Client: A tyrosine flanked by arginine and histidine sits in a loop of our target, bacterial small ribosomal subunit protein uS8.

Target: MTSDLIADMLTRLRNAARAGHESTEVRINNTCEKILNILKTEGFIEGFVVYKSESTRMAKVEMRYHLSQPAFSAIERVSKPGRRIYLPWKEIRPTRNNMGLSIFSTPKGVLSEKEAKFQHVGGEFLCRVY

Starting nanobody: QVQLVESGGALVQPGGSLRLSCAASGFTIRDYRMRWYRQAPGKEREWVAGIFPGGDRTSYEDSVKGRFTISRDDARNTVYLQMNSLKPEDTAVYYCAAKELTRRPDVISKNYWGQGTQVTVSS

A model of the two together, with the target as the first chain:
């Protein structure tokens, strides 16, 4: 069992995008699923379907491409189990001049940087996509 | 009006080869990601191979990598699947599919499917 499902999911997404695959399957928890919803809404993936395999919750993620390039150029795990990173809402900055997306775990849920700033909540800086 | 028509499916012995063709009409494939899928009896349809516009980027499902080659001829509006070292597990109906690649997330991408061609690998 991996100790960081978010990191594993992001790595599989990165590998699938690099390989030009139609889809990839990832193990997920509730936080992973909320991250996937934000990625879908922001157009970095086409979508995903949640299912169970041998009592493990999984998602089949459909990759998104523009012409022949992945919809994202980078996907990075920021806060890690061995080194958590928290930001107050006032310290949240736009990702790559608003060309990308940063995702936080906050008391009001898993939110994008824009939504976290709008709601005046800080939290754990989960990942960054651009 | 819009059609994808697969051909080349046949009965072959294990270790044999086949070349499938997919002719498109009613649209041009130039700006589409072209793909092959297959469906064995009692199983879900699975992706096999894909080729992006321009033809220089291809991708394959792991079980066919090294044995199957996808190619496209945009001038003839046709996509091919060269299948070598065929195994009984490759027995399926093979479908050609086309997906329009668009930068606008609010525009529904066009997605067309062919009727399929039967490939049977048996001794």
């Amino acid at each position: 069992m991996t100790s960081d499902l978010i990191a594993d999911m992001l790595t599989r997404l990165r590998n699938a995008a690099r390989a030009g695959h139609e889809s990839t399957e990832v193990r997920i928890n509730n936080t992973c699923e909320k991250i996937l919803n934000i990625l879908k809404t922001e157009g970095f993936i086409e979508g995903f379907v949640v299912y169970k395999s041998e009592s493990t919750r999984m998602a089949k993620v459909e990759m998104r491409y523009h012409l022949s390039q992945p919809a994202f150029s980078a996907i990075e795990r920021v806060s890690k189990p061995g080194r958590r990173i928290y930001l107050p809402w006032k310290e949240i900055r736009p990702t790559r001049n608003n060309m990308g997306l940063s995702i936080f775990s906050t008391p009001k849920g898993v939110l994008s940087e824009k939504e976290a700033k709008f709601q005046h909540v800080g939290g754990e800086f989960l990942c960054r996509v651009y | 009006q819009v059609q994808l028509v697969e051909s080349g499916g046949a009965l072959v012995q294990p270790g044999g080869s086949l070349r499938l063709s997919c002719a498109a009409s009613g649209f041009t494939i130039r700006d589409y990601r072209m793909r092959w899928y297959r469906q064995a009896p009692g199983k879900e349809r699975e992706w096999v191979a894909g080729i992006f516009p321009g033809g220089d980027r291809t991708s394959y499902e792991d079980s066919v990598k090294g044995r199957f080659t996808i190619s496209r001829d945009d001038a003839r509006n046709t996509v091919y699947l060269q299948m070598n070292s065929l195994k009984p597990e490759d027995t399926a109906v093979y479908y050609c599919a086309a997906k329009e690649l668009t930068r606008r997330p609010d525009v529904i991408s066009k997605n067309y499917w062919g009727q399929g061609t039967q490939v049977t690998v048996s001794s």

Consultant: Structures and outcomes here are all computed predictions, not measurements. Each nanobody mutant is compared with the baseline, the best design so far. Numbering is sequential along each chain.

Client: Before I order Gly55Ser in CDR2, does it hurt binding? The start has no reliable pose to show contacts.

Consultant: No, it's predicted to be essentially neutral. The serine finds no lasting partner on the target, and we keep glycine.

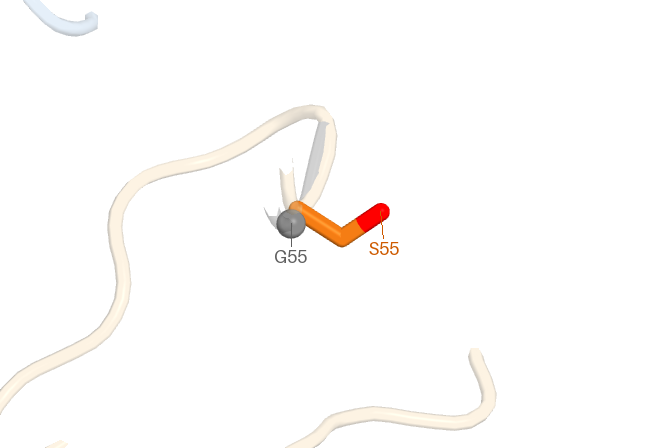
Gly55Ser, with no target residue near enough to draw; close-ups show old side chains gray, new ones orange and target residues blue. Only one of the repeated predictions is pictured each time, with dashes for its possible hydrogen bonds; the text counts only contacts that most of the models share.

Client: Is the binder improved by Lys99Arg with Arg103Ser, both in CDR3 with contacts unknown?

Consultant: It appears not; predicted binding worsens. Neither design docks convincingly, so contacts can't explain why.

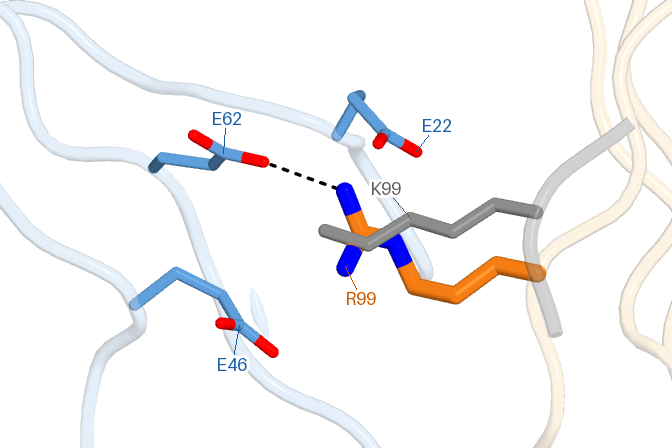
Lys99Arg with target Glu22, Glu46 and Glu62.

Client: Is Leu101Glu, at another unplaced CDR3 residue, harmful or helpful?

Consultant: Very helpful in the prediction, and it becomes the baseline. Glu101 lies against target Tyr65 and His66 and hydrogen-bonds to the backbone of Leu67 and Ser68. A carboxylate can accept hydrogen bonds where leucine cannot, which probably anchors CDR3 to this loop.

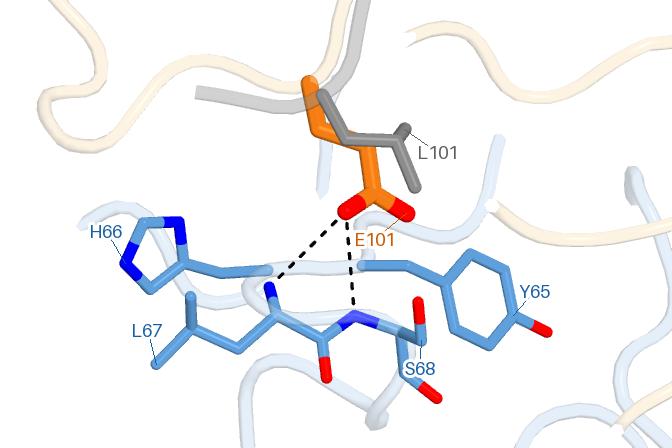
Leu101Glu with target Tyr65, His66, Leu67 and Ser68.

Client: Would swapping to Ile29Val with Arg104Ile improve our hit? Ile29 in CDR1 has no stable contact; Arg104 in CDR3 hydrogen-bonds through its backbone to target Arg64.

Consultant: Yes, a predicted improvement, and both carry forward. Their own contacts stay the same. Elsewhere, binder Phe52 and Pro53 gain packing against target Leu67, and Lys99 gains a salt bridge to target Glu22. Binder Arg57 lets go of target Ala17, and Glu101 of target Tyr65 and Ser68. The benefit may be indirect, and neither change can take sole credit.

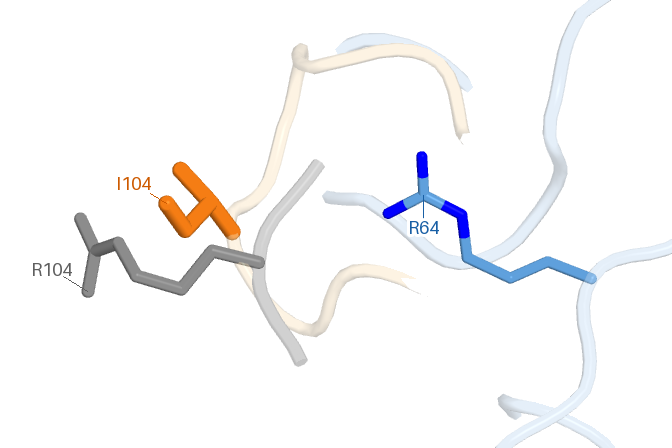
Arg104Ile with target Arg64.

Client: Any benefit from Phe52Val with Arg57Ile in CDR2? Phe52 rests on target Gly20, Tyr65, Leu67 and Ser68; Arg57 hydrogen-bonds to the target backbone at Arg18 and Ser68.

Consultant: None. It's a large predicted liability, leaving no reliable pose. Valine probably fills less of the ring's space, and isoleucine's side chain cannot hydrogen-bond.

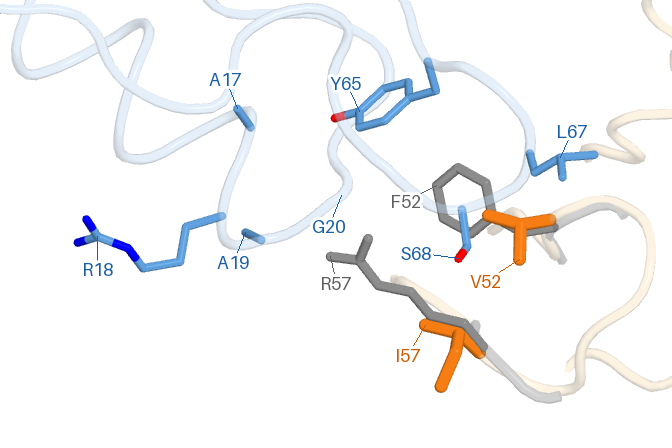
Phe52Val and Arg57Ile laid onto the earlier pose, with target Arg18, Gly20, Tyr65 and Ser68.

Client: Before I order Phe52Tyr alone, does altering that same ring hurt?

Consultant: Yes, predicted binding suffers badly, with no convincing pose. Only a hydroxyl is added, so the site seems to lack room or a partner for it.

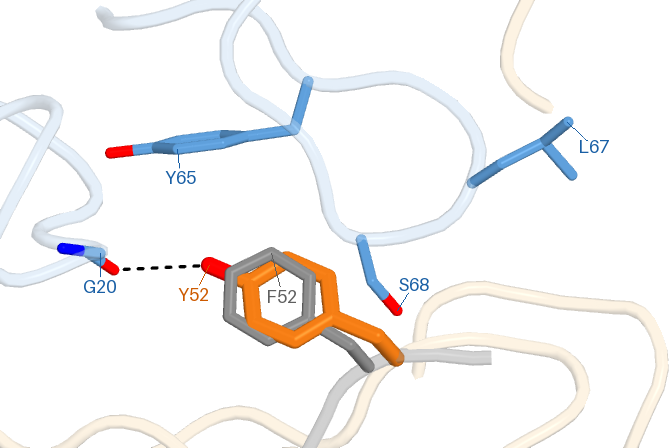
Phe52Tyr with target Gly20, Tyr65, Leu67 and Ser68.

Client: Is the binder improved by Lys99Arg with Asp106Gly in CDR3? Lys99 forms salt bridges with target Glu22 and Glu62; Asp106 grazes target Thr41.

Consultant: It appears not; modelled binding worsens. Arg99 adds a bridge to target Glu46, and the backbones of Gly106 and Thr102 bond to target Thr41 and Arg64 respectively, but Glu101 loses its packing against target His66. That loss, or glycine's flexibility, may outweigh the gains.

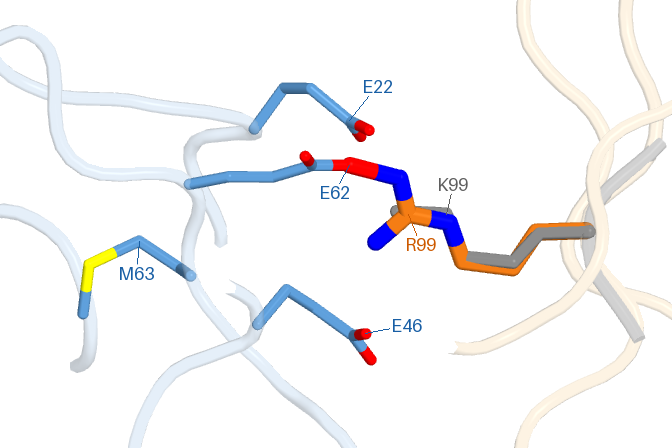
Lys99Arg with target Glu22, Glu46, Glu62 and Met63.

Client: Is Phe52Leu with Arg57Trp harmful or helpful? These replace the ring against target Tyr65 and the arginine bonded to the target's backbone.

Consultant: Very harmful, as computed, and no dependable pose remains. Leucine lacks the flat face and tryptophan can't reproduce arginine's hydrogen bonding; either could be responsible.

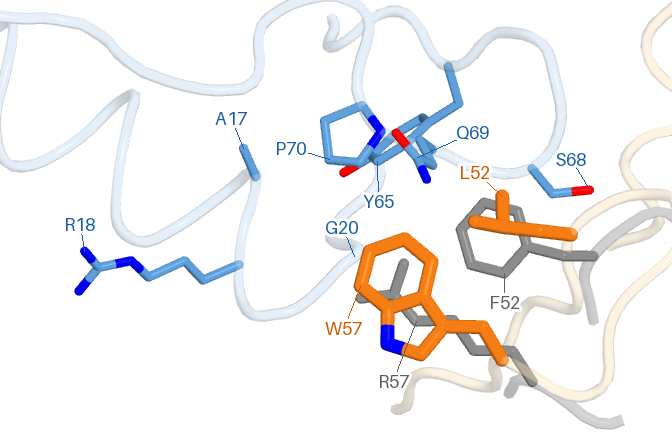
Arg57Trp and Phe52Leu with target Arg18, Gly20, Tyr65 and Ser68.

Client: Would Phe52Tyr with Lys99Leu improve on the baseline? That alters the same ring and the lysine paired with target Glu22 and Glu62.

Consultant: No, a major predicted setback, without a trustworthy pose. Tyrosine is already damaging alone, so leucine's share is unclear, though it cannot form salt bridges.

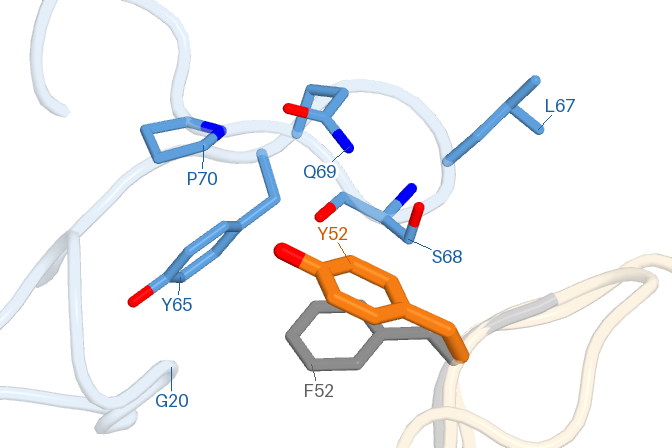
Phe52Tyr laid onto the earlier pose, with target Gly20, Tyr65, Leu67 and Ser68.

Client: Any benefit from Pro105Glu with Ile108Asp in CDR3? Pro105 sits against target Glu42; Ile108 brushes target Glu46 and Arg64.

Consultant: None; expected binding drops sharply. Glu105 bonds through its backbone to target Arg64, while Asp108 has no lasting contact. Despite new polar contacts elsewhere, binder Phe52 and Pro53 lose packing against target Leu67, and Arg33 against target Tyr65. Adding acids near target glutamates, or losing proline's rigidity, may be the cause.

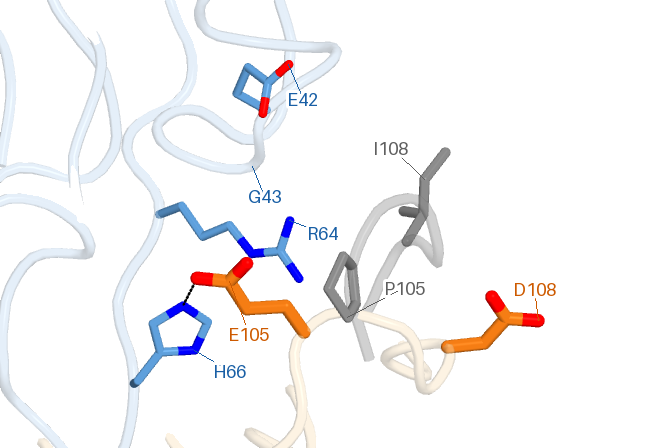
Pro105Glu and Ile108Asp, the old binder laid onto the new pose, with target Glu42, Gly43, Arg64 and His66.

Client: Before I order Arg33Val with Ser59Asn, does it hurt? Arg33 in CDR1 bridges to target Glu22 and leans on Tyr65; Ser59 in CDR2 touches target Gly20 and bonds to its backbone.

Consultant: Yes, predicted binding suffers greatly. Asn59 keeps serine's contacts, but Val33 holds nothing steadily. Binder Arg35 trades its salt bridge with target Glu22 for packing, and packing against target Leu67 disappears. Valine may be too short, though asparagine could also contribute.

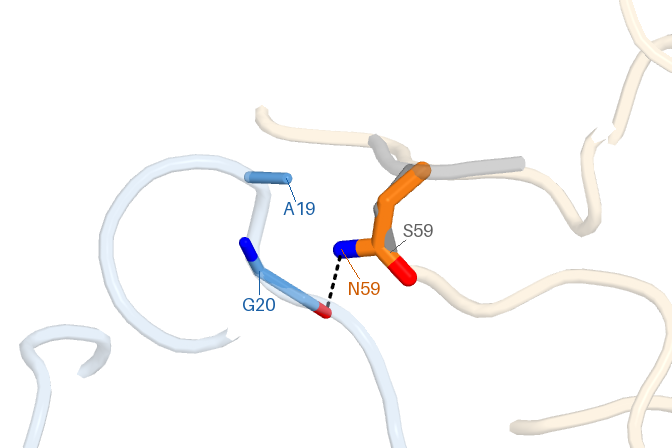
Ser59Asn with target Ala19 and Gly20.

Client: Is the binder improved by Lys99Tyr with Glu101Phe? Lys99 pairs with target Glu22 and Glu62; Glu101 meets target His66 and the Leu67 backbone.

Consultant: It appears not; predicted binding is far worse, with no settled pose. The rings probably can't replace the salt bridges and the hydrogen bond to the loop.

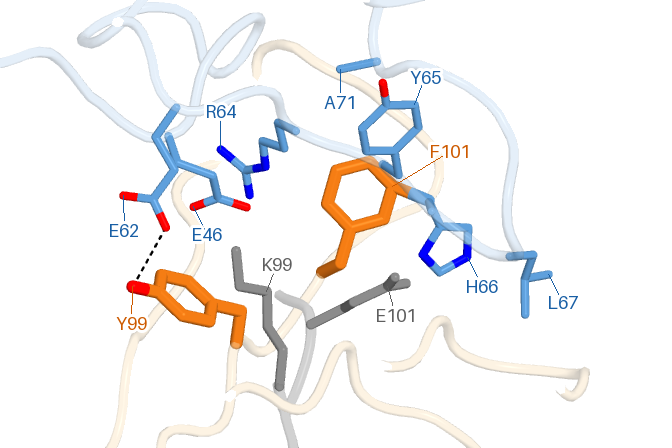
Glu101Phe and Lys99Tyr with target Glu62, Tyr65, His66 and Leu67.

Client: Is Arg35Trp with Pro105Gln harmful or helpful? Arg35 in CDR1 bridges to target Glu22, and Pro105 rests on target Glu42.

Consultant: Very harmful, by prediction. Trp35 lies against target Glu22 without pairing charges, and Gln105 has no stable contact. Binder Lys99 also loses target Glu22, and Ile104 its bond to target Arg64. Lost charge pairing and a looser CDR3 are both plausible causes.

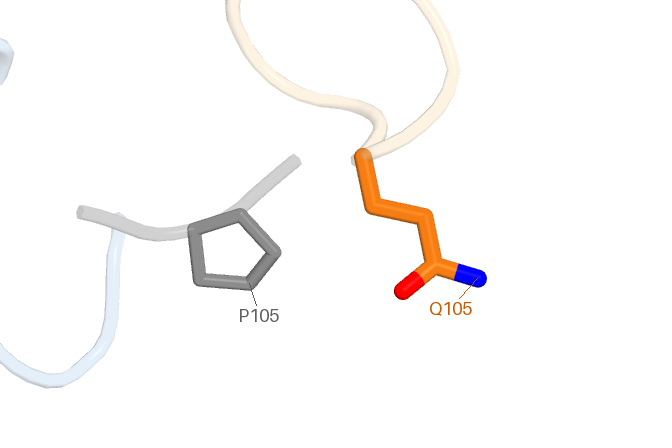
Pro105Gln, the old binder laid onto the new pose, with no target residue near enough to draw.

Client: Would swapping to Pro53Trp with Arg57Trp improve our hit? In CDR2, Pro53 touches target Leu67, and Arg57 bonds to target Arg18 and Ser68.

Consultant: No, a large computed setback, with no credible pose. Two bulky rings may crowd the target's loops while removing arginine's hydrogen bonds.

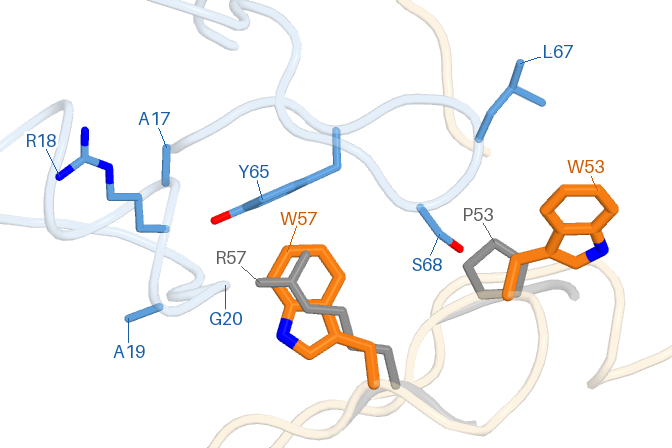
Arg57Trp and Pro53Trp with target Arg18, Tyr65, Leu67 and Ser68.

Client: Any benefit from Arg33Ile with Ile108Pro? Arg33 engages target Glu22 and Tyr65; Ile108 skims target Glu46 and Arg64.

Consultant: Yes, a predicted benefit, and both join the baseline. Ile33 only grazes target Tyr65, and Pro108 target Glu46. Binder Pro105 gains a backbone hydrogen bond to target Arg64. Arg35 now packs against target Glu22, though it and Lys99 lose their bridges there, and Phe52 leaves target Leu67. Proline may stiffen CDR3 usefully, but contacts alone don't explain the gain, and neither change is isolated.

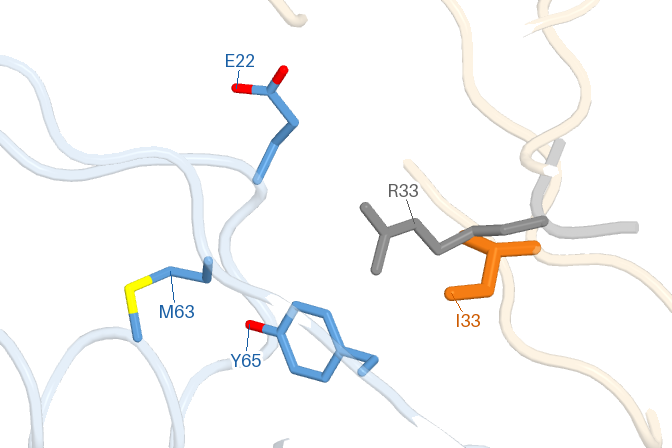
Arg33Ile with target Glu22, Met63 and Tyr65.

Client: Before I order Phe52Leu with Ser109Arg, does it hurt? Phe52 now covers target Gly20, Tyr65 and Ser68; Ser109 in CDR3 hydrogen-bonds to target Glu46.

Consultant: Yes, predicted binding suffers severely. Leu52 loses target Gly20. Arg109 bridges to target Glu46 but sits close to the target's positive Arg64, and binder Glu101 releases target His66 and Leu67. Poorer packing and repulsion may both contribute.

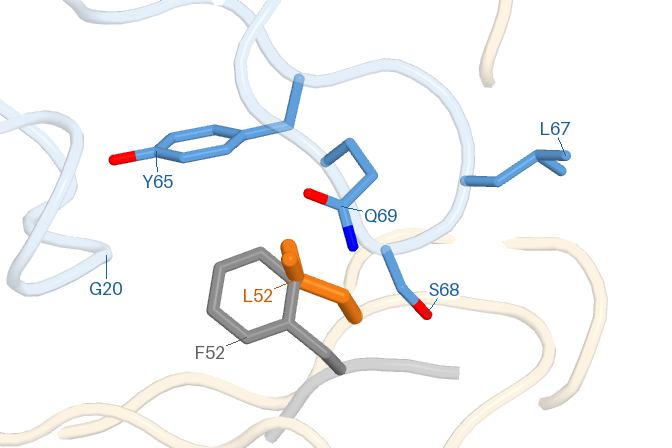
Phe52Leu with target Gly20, Tyr65, Leu67 and Ser68.

Client: Which design ranks highest?

Consultant: The one carrying Ile29Val, Arg33Ile, Leu101Glu, Arg104Ile and Ile108Pro, with a confident modelled interface and far better predicted binding than the start: QVQLVESGGALVQPGGSLRLSCAASGFTVRDYIMRWYRQAPGKEREWVAGIFPGGDRTSYEDSVKGRFTISRDDARNTVYLQMNSLKPEDTAVYYCAAKEETRIPDVPSKNYWGQGTQVTVSS

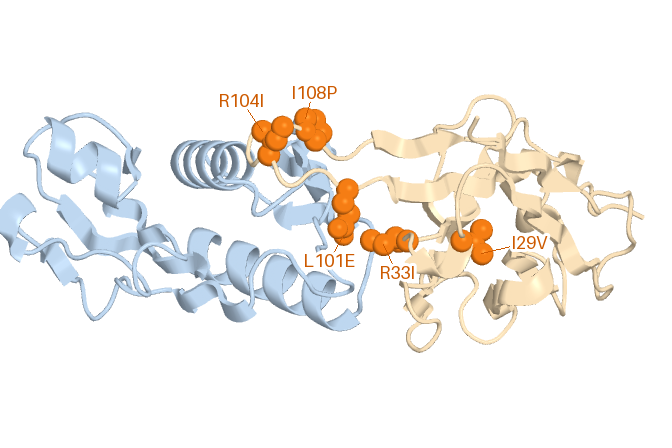
The whole final complex, target pale blue and binder pale orange, with side chains differing from the start as orange spheres.

Client: What does this target want from a binder?

Consultant: The predictions favor a close fit to the target loop from Arg64 to Ser68. Single changes give the clearest evidence: glutamate at binder position 101 to hydrogen-bond to the loop's backbone, and phenylalanine at 52, where even tyrosine fares badly.

Paired changes suggest, less certainly, keeping binder Arg57 and Ser59 for bonds to the target's backbone, Arg35 and Lys99 facing target Glu22 and Glu62, Pro105 against target Glu42, and a small, polar Ser109 beside target Glu46. The CDR3 backbone holds target Arg64, while the binder's unvaried framework residues Tyr37 and Trp47 cover target Glu22.

The predictions disfavor mutants with bulky rings at binder positions 53, 57, 99 or 101, acids at 105 and 108, or a positive charge next to target Arg64. An added salt bridge is not enough when the hold on that loop slips.